The binder covers a surface of strands, short helices and loops on a Crinkler effector protein N-terminal domain-containing protein from Suillus. This 94-residue minibinder lays a strand between target strands, with a long loop and two helices alongside.

Target sequence: MSGPLRLKLNCIVLGDNPRRIFPVDIEQTEIVGDLKEVIKDKKRPEFDHVATDRLELWKVDLPIDEMIEHNLNNLTLDPTKSLSPVDEIVEIFPNAPPRKYLHIIVQCPPAVSSGPLHLKLNCIVFGDDPRHIFPVDVERTKTVGDLKNVIKVAKKPEFDHVAADRLDLWKVSDLMPTVEC

Starting binder: SRFLRDDVIITEDNVDRIIIVLREARHEFMKVLVARYLENVDKGRLSEKRAKRSLQDIVESFYAYKEDTEENKREKKYYLDYIDYAFDEYEKAQ

A model of the two together, with the target as the first chain:
Amino acid sequence: MSGPLRLKLNCIVLGDNPRRIFPVDIEQTEIVGDLKEVIKDKKRPEFDHVATDRLELWKVDLPIDEMIEHNLNNLTLDPTKSLSPVDEIVEIFPNAPPRKYLHIIVQCPPAVSSGPLHLKLNCIVFGDDPRHIFPVDVERTKTVGDLKNVIKVAKKPEFDHVAADRLDLWKVSDLMPTVEC
Amino acid sequence: SRFLRDDVIITEDNVDRIIIVLREARHEFMKVLVARYLENVDKGRLSEKRAKRSLQDIVESFYAYKEDTEENKREKKYYLDYIDYAFDEYEKAQ
Repeated sequence: MSGPLRLKLNCIVLGDNPRRIFPVDIEQTEIVGDLKEVIKDKKRPEFDHVATDRLELWKVDLPIDEMIEHNLNNLTLDPTKSLSPVDEIVEIFPNAPPRKYLHIIVQCPPAVSSGPLHLKLNCIVFGDDPRHIFPVDVERTKTVGDLKNVIKVAKKPEFDHVAADRLDLWKVSDLMPTVEC
Repeated sequence: SRFLRDDVIITEDNVDRIIIVLREARHEFMKVLVARYLENVDKGRLSEKRAKRSLQDIVESFYAYKEDTEENKREKKYYLDYIDYAFDEYEKAQ
């Protein structure tokens, strides 16, 4: 009969509707890193392209009642208080928490892995043959200035003698008449 | 459709087409751009007033974040004057 206490923790992904609260099972002897894996598995495929250690978790104590949506909308998460992956669950939840409460907020900060955080851009030099269009892959967290350096790498050696700031980038839009082919 | 500022974070899911304009091709690009706007005005796809304002906003926006050198000031004025000239010539031809 003696064994590690198994906890049922009510979780939500930050920004989700309260109807999407989901339970996870975890043992007190496991660590926060293990909890992140369980959460990622439970929410498949939402986090399939995100490394588990990029998930951030916060402990909360919010009643799941008629005020839950209001309380979630007014919630401010302290980024310095997210749970450390090496903390034991027992340090965070020494006893089974109340059943009608939200216990964990899940947030996926930007990741460096491939997936929805990357853009594929079709680039062409103005005045060049349309058949010389070339793809560029860039992270969403990068600036346009960073994109210019990525373009120089993609076209090596054609722009080796051109400073990145001498490239002006024009975004083509489907909504307005532009210089298009 | 617009020139992208260096300090902007790339966040658009739909940004899949980029035209790279080298400094030496800027004048030709701007003239082609004005011609395309006037073509759409002529085809009834865009009002003349809106097209002219859009081109002026493009030029203003492009130079707003550039160093305030005499060269940049002269180029900005040249393109704004060119827009005025091109639209005046279009109106005369109507």

All structures and outcomes here are computed, so real binding may differ. Residues numbered below 100 are the binder's, and those above 100 are the target's. Each round is compared with the parent sequence, the best design so far, which changes only when a variant improves on it.

## Round 1: I10L

Does I10L strengthen the binder's hold on the target?

Result: No, predicted binding stays roughly where it was. In the long loop, leucine keeps the backbone hydrogen bond to K142 and the packing against V138, T143 and L147, but loses L119 and V144. The site seems to accept either greasy shape.

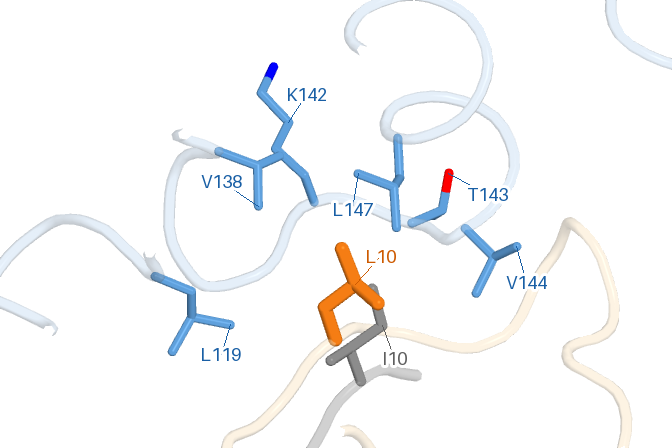
I10L near L119, V138, V144 and L147, with the old binder laid onto the new pose, the old side chain gray, the new one orange and target residues blue. Here and below, any dashes link polar atoms that lie close in one sampled model; a bond that most other predictions lack is treated as absent in the text.

## Round 2: I20S and L33I

What would you expect from I20S together with L33I?

Result: Expect much weaker binding, as the model finds no reliable placement for the binder. Strand residue I20 normally nestles among I124, V125, F134, I151, L167 and L169, while helix residue L33 touches W170 and V179. Small, polar serine would fill that oily pocket poorly, though neither swap is tested alone.

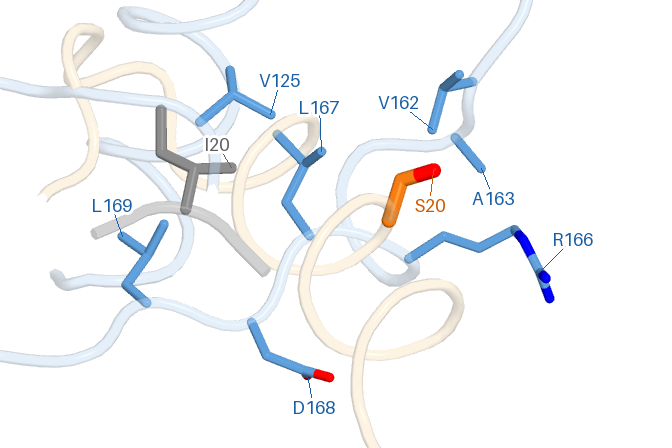
I20S near V125, L167 and L169, with the variant laid onto the earlier pose.

## Round 3: D13Y and R17D

Determine whether binding rises after D13Y and R17D.

Result: No, predicted binding falls sharply, and the pose becomes uncertain. In the parent, loop residue D13 has no lasting contact, while strand residue R17 rests on V172 and pairs with its backbone. Aspartate reverses the charge and favors strands less, but either swap could be responsible.

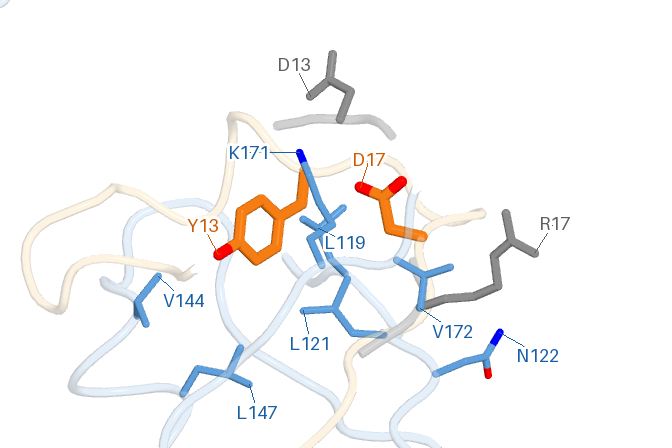
R17D and D13Y with L121, N122, K171 and V172.

## Round 4: R36M

Does R36M tighten the binder's grip?

Result: No, modelled binding is about the same. On the first helix, arginine grazes T178, V179 and E180, and methionine brushes L175, M176 and P177 instead. Such glancing contact probably makes either side chain acceptable.

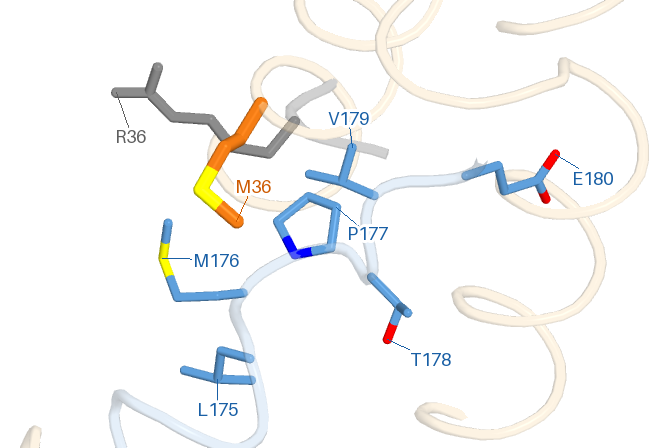
R36M beside target residues L175 to E180.

## Round 5: F29E

What would you expect from F29E?

Result: Expect far weaker binding, with no dependable pose in the model. From the first helix, the F29 ring lies against F126, W170 and V179. Glutamate likely fails because it removes that ring and puts a charge among hydrophobic groups.

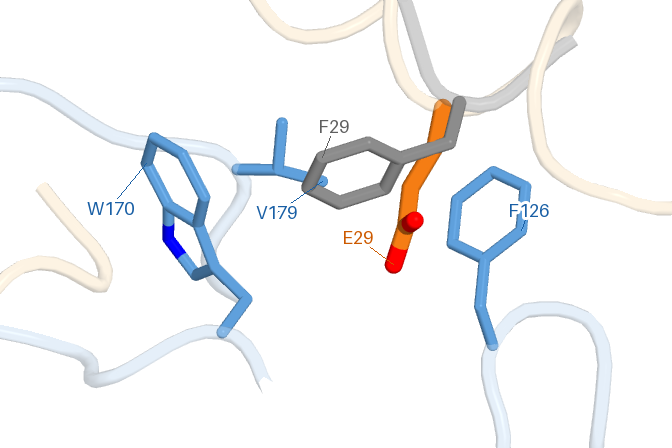
F29E near F126, W170 and V179, with the variant laid onto the earlier pose.

## Round 6: T11G and A25I

Determine whether binding rises after T11G and A25I.

Result: No, computed binding drops steeply, and the binder has no clear placement. In the parent, loop residue T11 makes no steady contact, and helix residue A25 only skims F126. Isoleucine might crowd that spot, but the contacts cannot settle the cause.

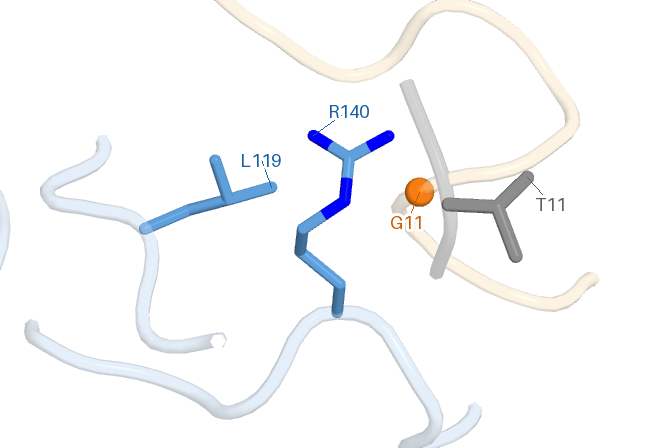
T11G with L119 and R140.

## Round 7: F3V and I10L

Do F3V and I10L strengthen the hold?

Result: No, predicted binding gets weaker. F3, in the long loop, lies across D168 and W170, whereas valine reaches only W170, and neighboring R2 loses its backbone bond to K171. L10 again gives up L119 and V144. Since I10L alone changes little, the missing ring is the likelier cause.

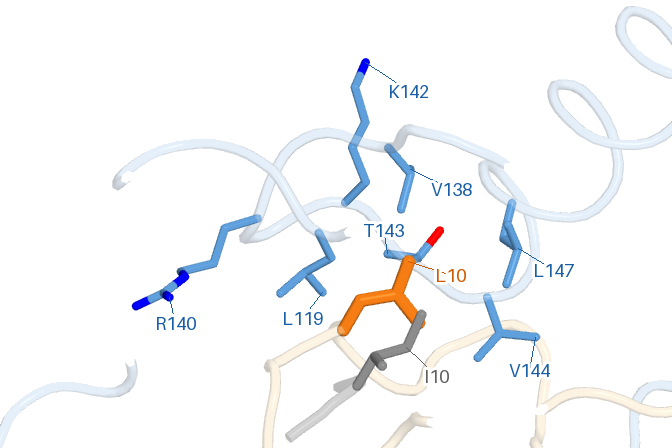
I10L with L119, V138, K142, V144 and L147.

## Round 8: I58L and F62Y

What would you expect from I58L and F62Y, both on the second helix?

Result: Expect roughly unchanged binding in the model. Leucine touches W170 as isoleucine does. Tyrosine keeps the packing on D168 and adds a hydrogen bond to it, along with contact to W170. However, R26 loses its salt bridge to D168, which may cancel the gain.

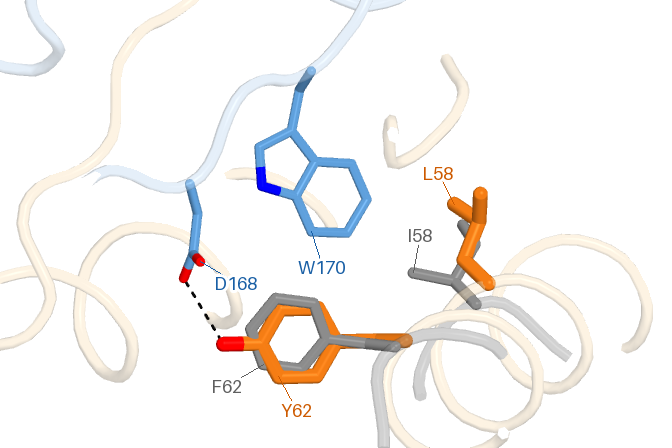
F62Y and I58L with D168 and W170.

## Round 9: F3R

Determine whether binding rises after F3R.

Result: No, it is predicted to fall. Arginine still touches W170, but leaves D168 and brings its positive charge near K148. The backbone bonds from R2 to K171 and from L4 to L169 also disappear. As with valine, losing the ring seems to loosen this stretch.

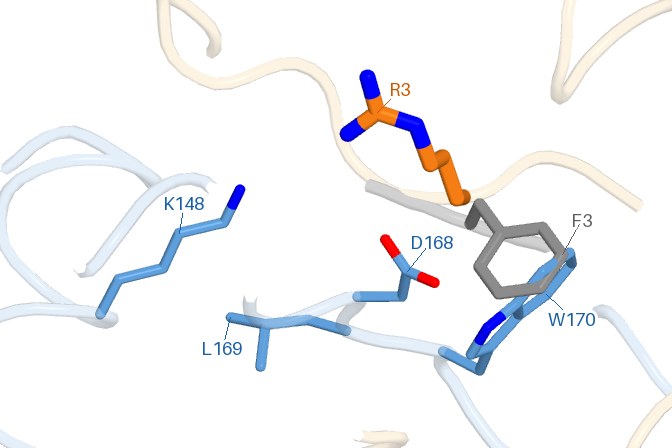
F3R with K148, D168, L169 and W170.

## Round 10: D13F and L33N

Do D13F and L33N improve the grip?

Result: No, computed binding barely moves. Phenylalanine merely brushes R140, where aspartate has no steady partner. Asparagine gives up leucine's packing on W170 and V179 and only grazes T178, so that packing appears dispensable in this pairing.

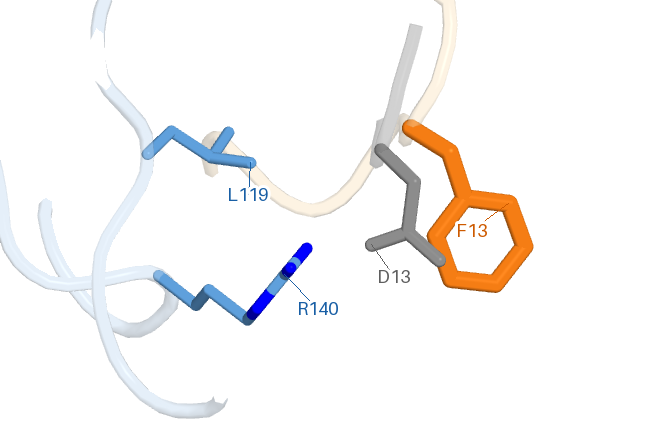
D13F with L119 and R140.

## Round 11: L33A

What would you expect from L33A alone?

Result: Expect much weaker binding, according to the model. Alanine loses W170 and V179, while L4 slips off K171 and I10 off L119. Yet the asparagine variant loses the same packing at position 33 with little effect, so the contacts do not fully explain this drop.

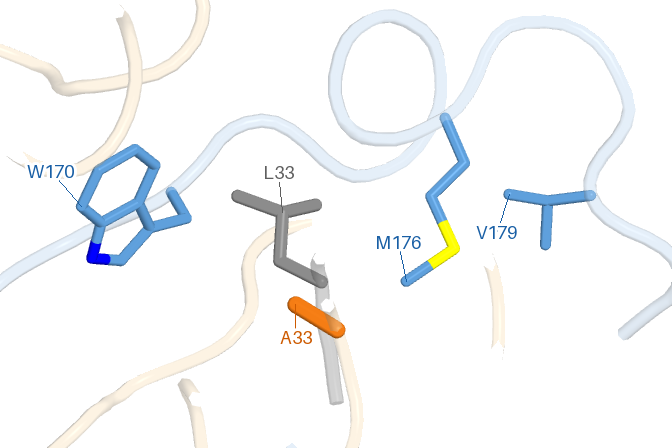
L33A with W170, M176 and V179.

## Round 12: F3Y and R5P

Determine whether binding rises after F3Y and R5P.

Result: Yes, predicted binding rises, and both swaps enter the parent sequence. Tyrosine keeps a ring across D168 and W170, and proline, like arginine, only skims V144. Elsewhere, S1 gains a hydrogen bond to S173, L22 meets L167 and F29 meets M176. Proline may stiffen the loop, but the credit cannot be divided.

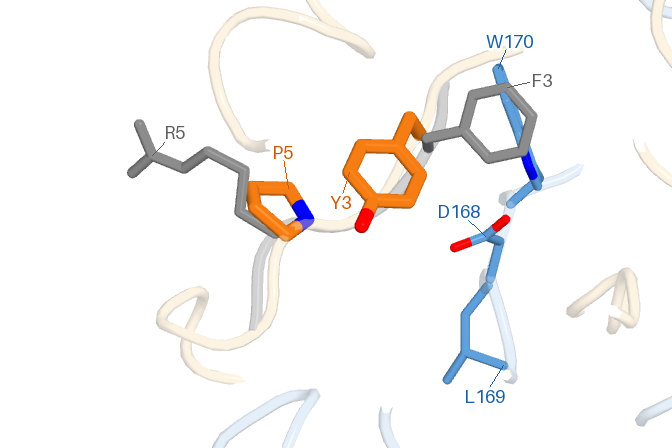
F3Y and R5P with D168, L169 and W170.

## Round 13: R17D and N40S

Do R17D and N40S strengthen the hold?

Result: No, modelled binding weakens. Aspartate keeps V172 and bonds to the N122 backbone, but forfeits the salt bridge that R17 makes to E180 in this parent. On the first helix, serine trades N40's packing on L175 for a light touch on P177. Both variants carrying R17D fare worse, which implicates it without isolating it.

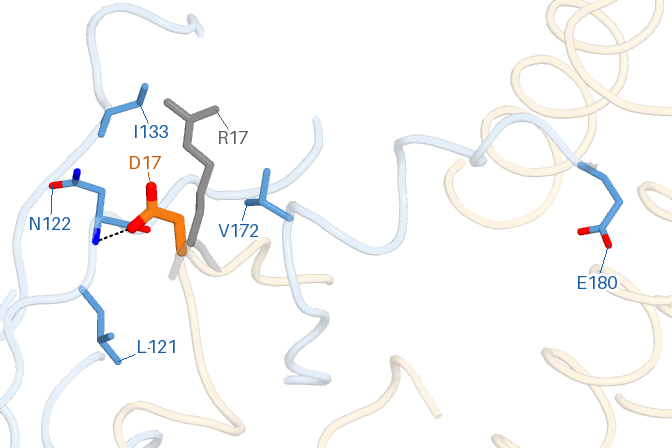
R17D with N122, V172 and E180.

## Round 14: R2A and I19M

What would you expect from R2A and I19M?

Result: Expect stronger binding, as modelled, and the parent sequence takes both swaps. Alanine keeps the backbone bond to K171 and now tucks against W170, D174 and L175. In the strand, methionine retains F126 and the W170 backbone bond while exchanging V172 for I124. F29, L33 and Y37 also engage L175, suggesting a snugger fit to which either swap may contribute.

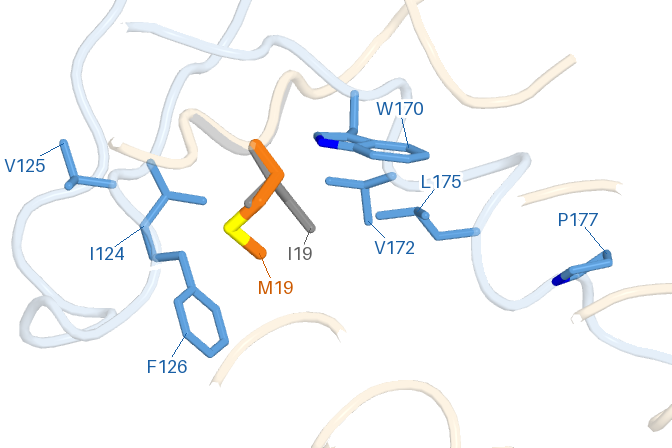
I19M with I124, F126, W170 and V172.

## Round 15: V32K

Determine whether binding rises after V32K.

Result: No, the prediction stays flat. From the first helix, lysine leans on F126 just as valine does. Its carbon chain can probably supply the contact while the charged tip stays in water.

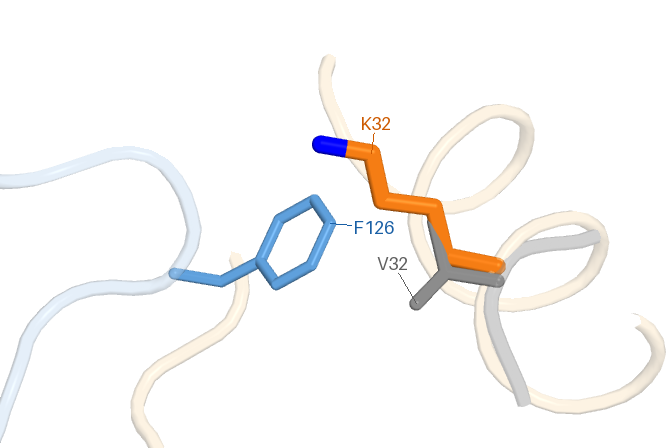
V32K beside F126.

## Round 16: A2E and K66E

Do A2E and K66E tighten the grip?

Result: No, predicted binding becomes far weaker. E2 keeps the backbone bond to K171 but loses alanine's packing on W170, D174 and L175. In a loop after the second helix, E66 loses lysine's salt bridge to D168. Both swaps add negative charge at positions facing target aspartates, so repulsion at either is plausible.

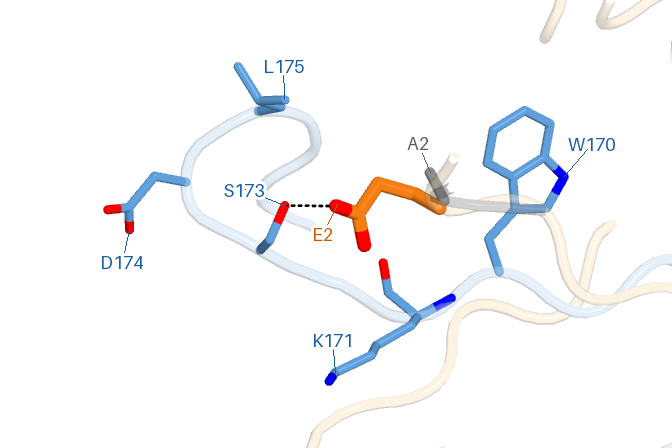
A2E with W170, K171, D174 and L175.

## Round 17: T11G

What would you expect from T11G alone?

Result: Expect stronger binding in the model, and the swap joins the parent sequence. Threonine only grazes L119, whereas glycine forms a backbone hydrogen bond with R140, perhaps because it lets the loop bend more freely. D13 gains a salt bridge to K171, though I10 leaves L119. This casts suspicion on A25I in round 6, although the parent there is different.

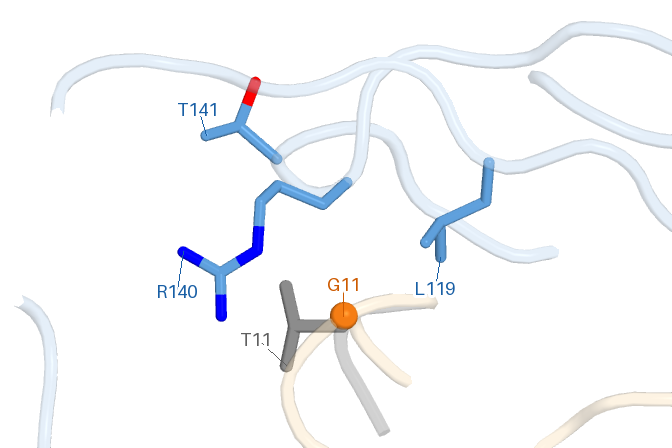
T11G with L119, R140 and T141.

## What the target wants

The best design carries R2A, F3Y, R5P, T11G and I19M. It is predicted to bind far better than the start, with a confidently modelled interface.

Final binder: SAYLPDDVIIGEDNVDRIMIVLREARHEFMKVLVARYLENVDKGRLSEKRAKRSLQDIVESFYAYKEDTEENKREKKYYLDYIDYAFDEYEKAQ

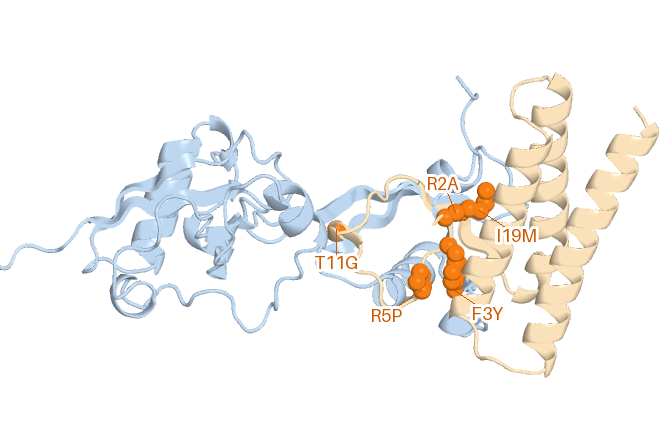
The whole final complex, with the target pale blue, the binder pale orange and side chains that differ from the start as orange spheres.

The predictions favor a strand at binder positions 17 to 21 that pairs its backbone with N122, I124 and F126 on one side and D168, W170 and V172 on the other. They favor a large hydrophobic residue at 20 to fill the pocket, and phenylalanine at 29 against F126 and W170.

In the long loop, the preferred designs have an aromatic ring at 3, isoleucine or leucine at 10 and glycine at 11. Alanine at 2, proline at 5 and methionine at 19 suit the model too, though each arrives with a partner swap. Positive side chains at 26 and 66 complement D168, while positions 32 and 36 tolerate the changes tried.

The predictions argue against glutamate at 29, arginine at 3 and alanine at 33. With less certainty, because the swaps come in pairs, they also discourage valine at 3, serine at 20, isoleucine at 25 and acidic residues at 2, 17 and 66.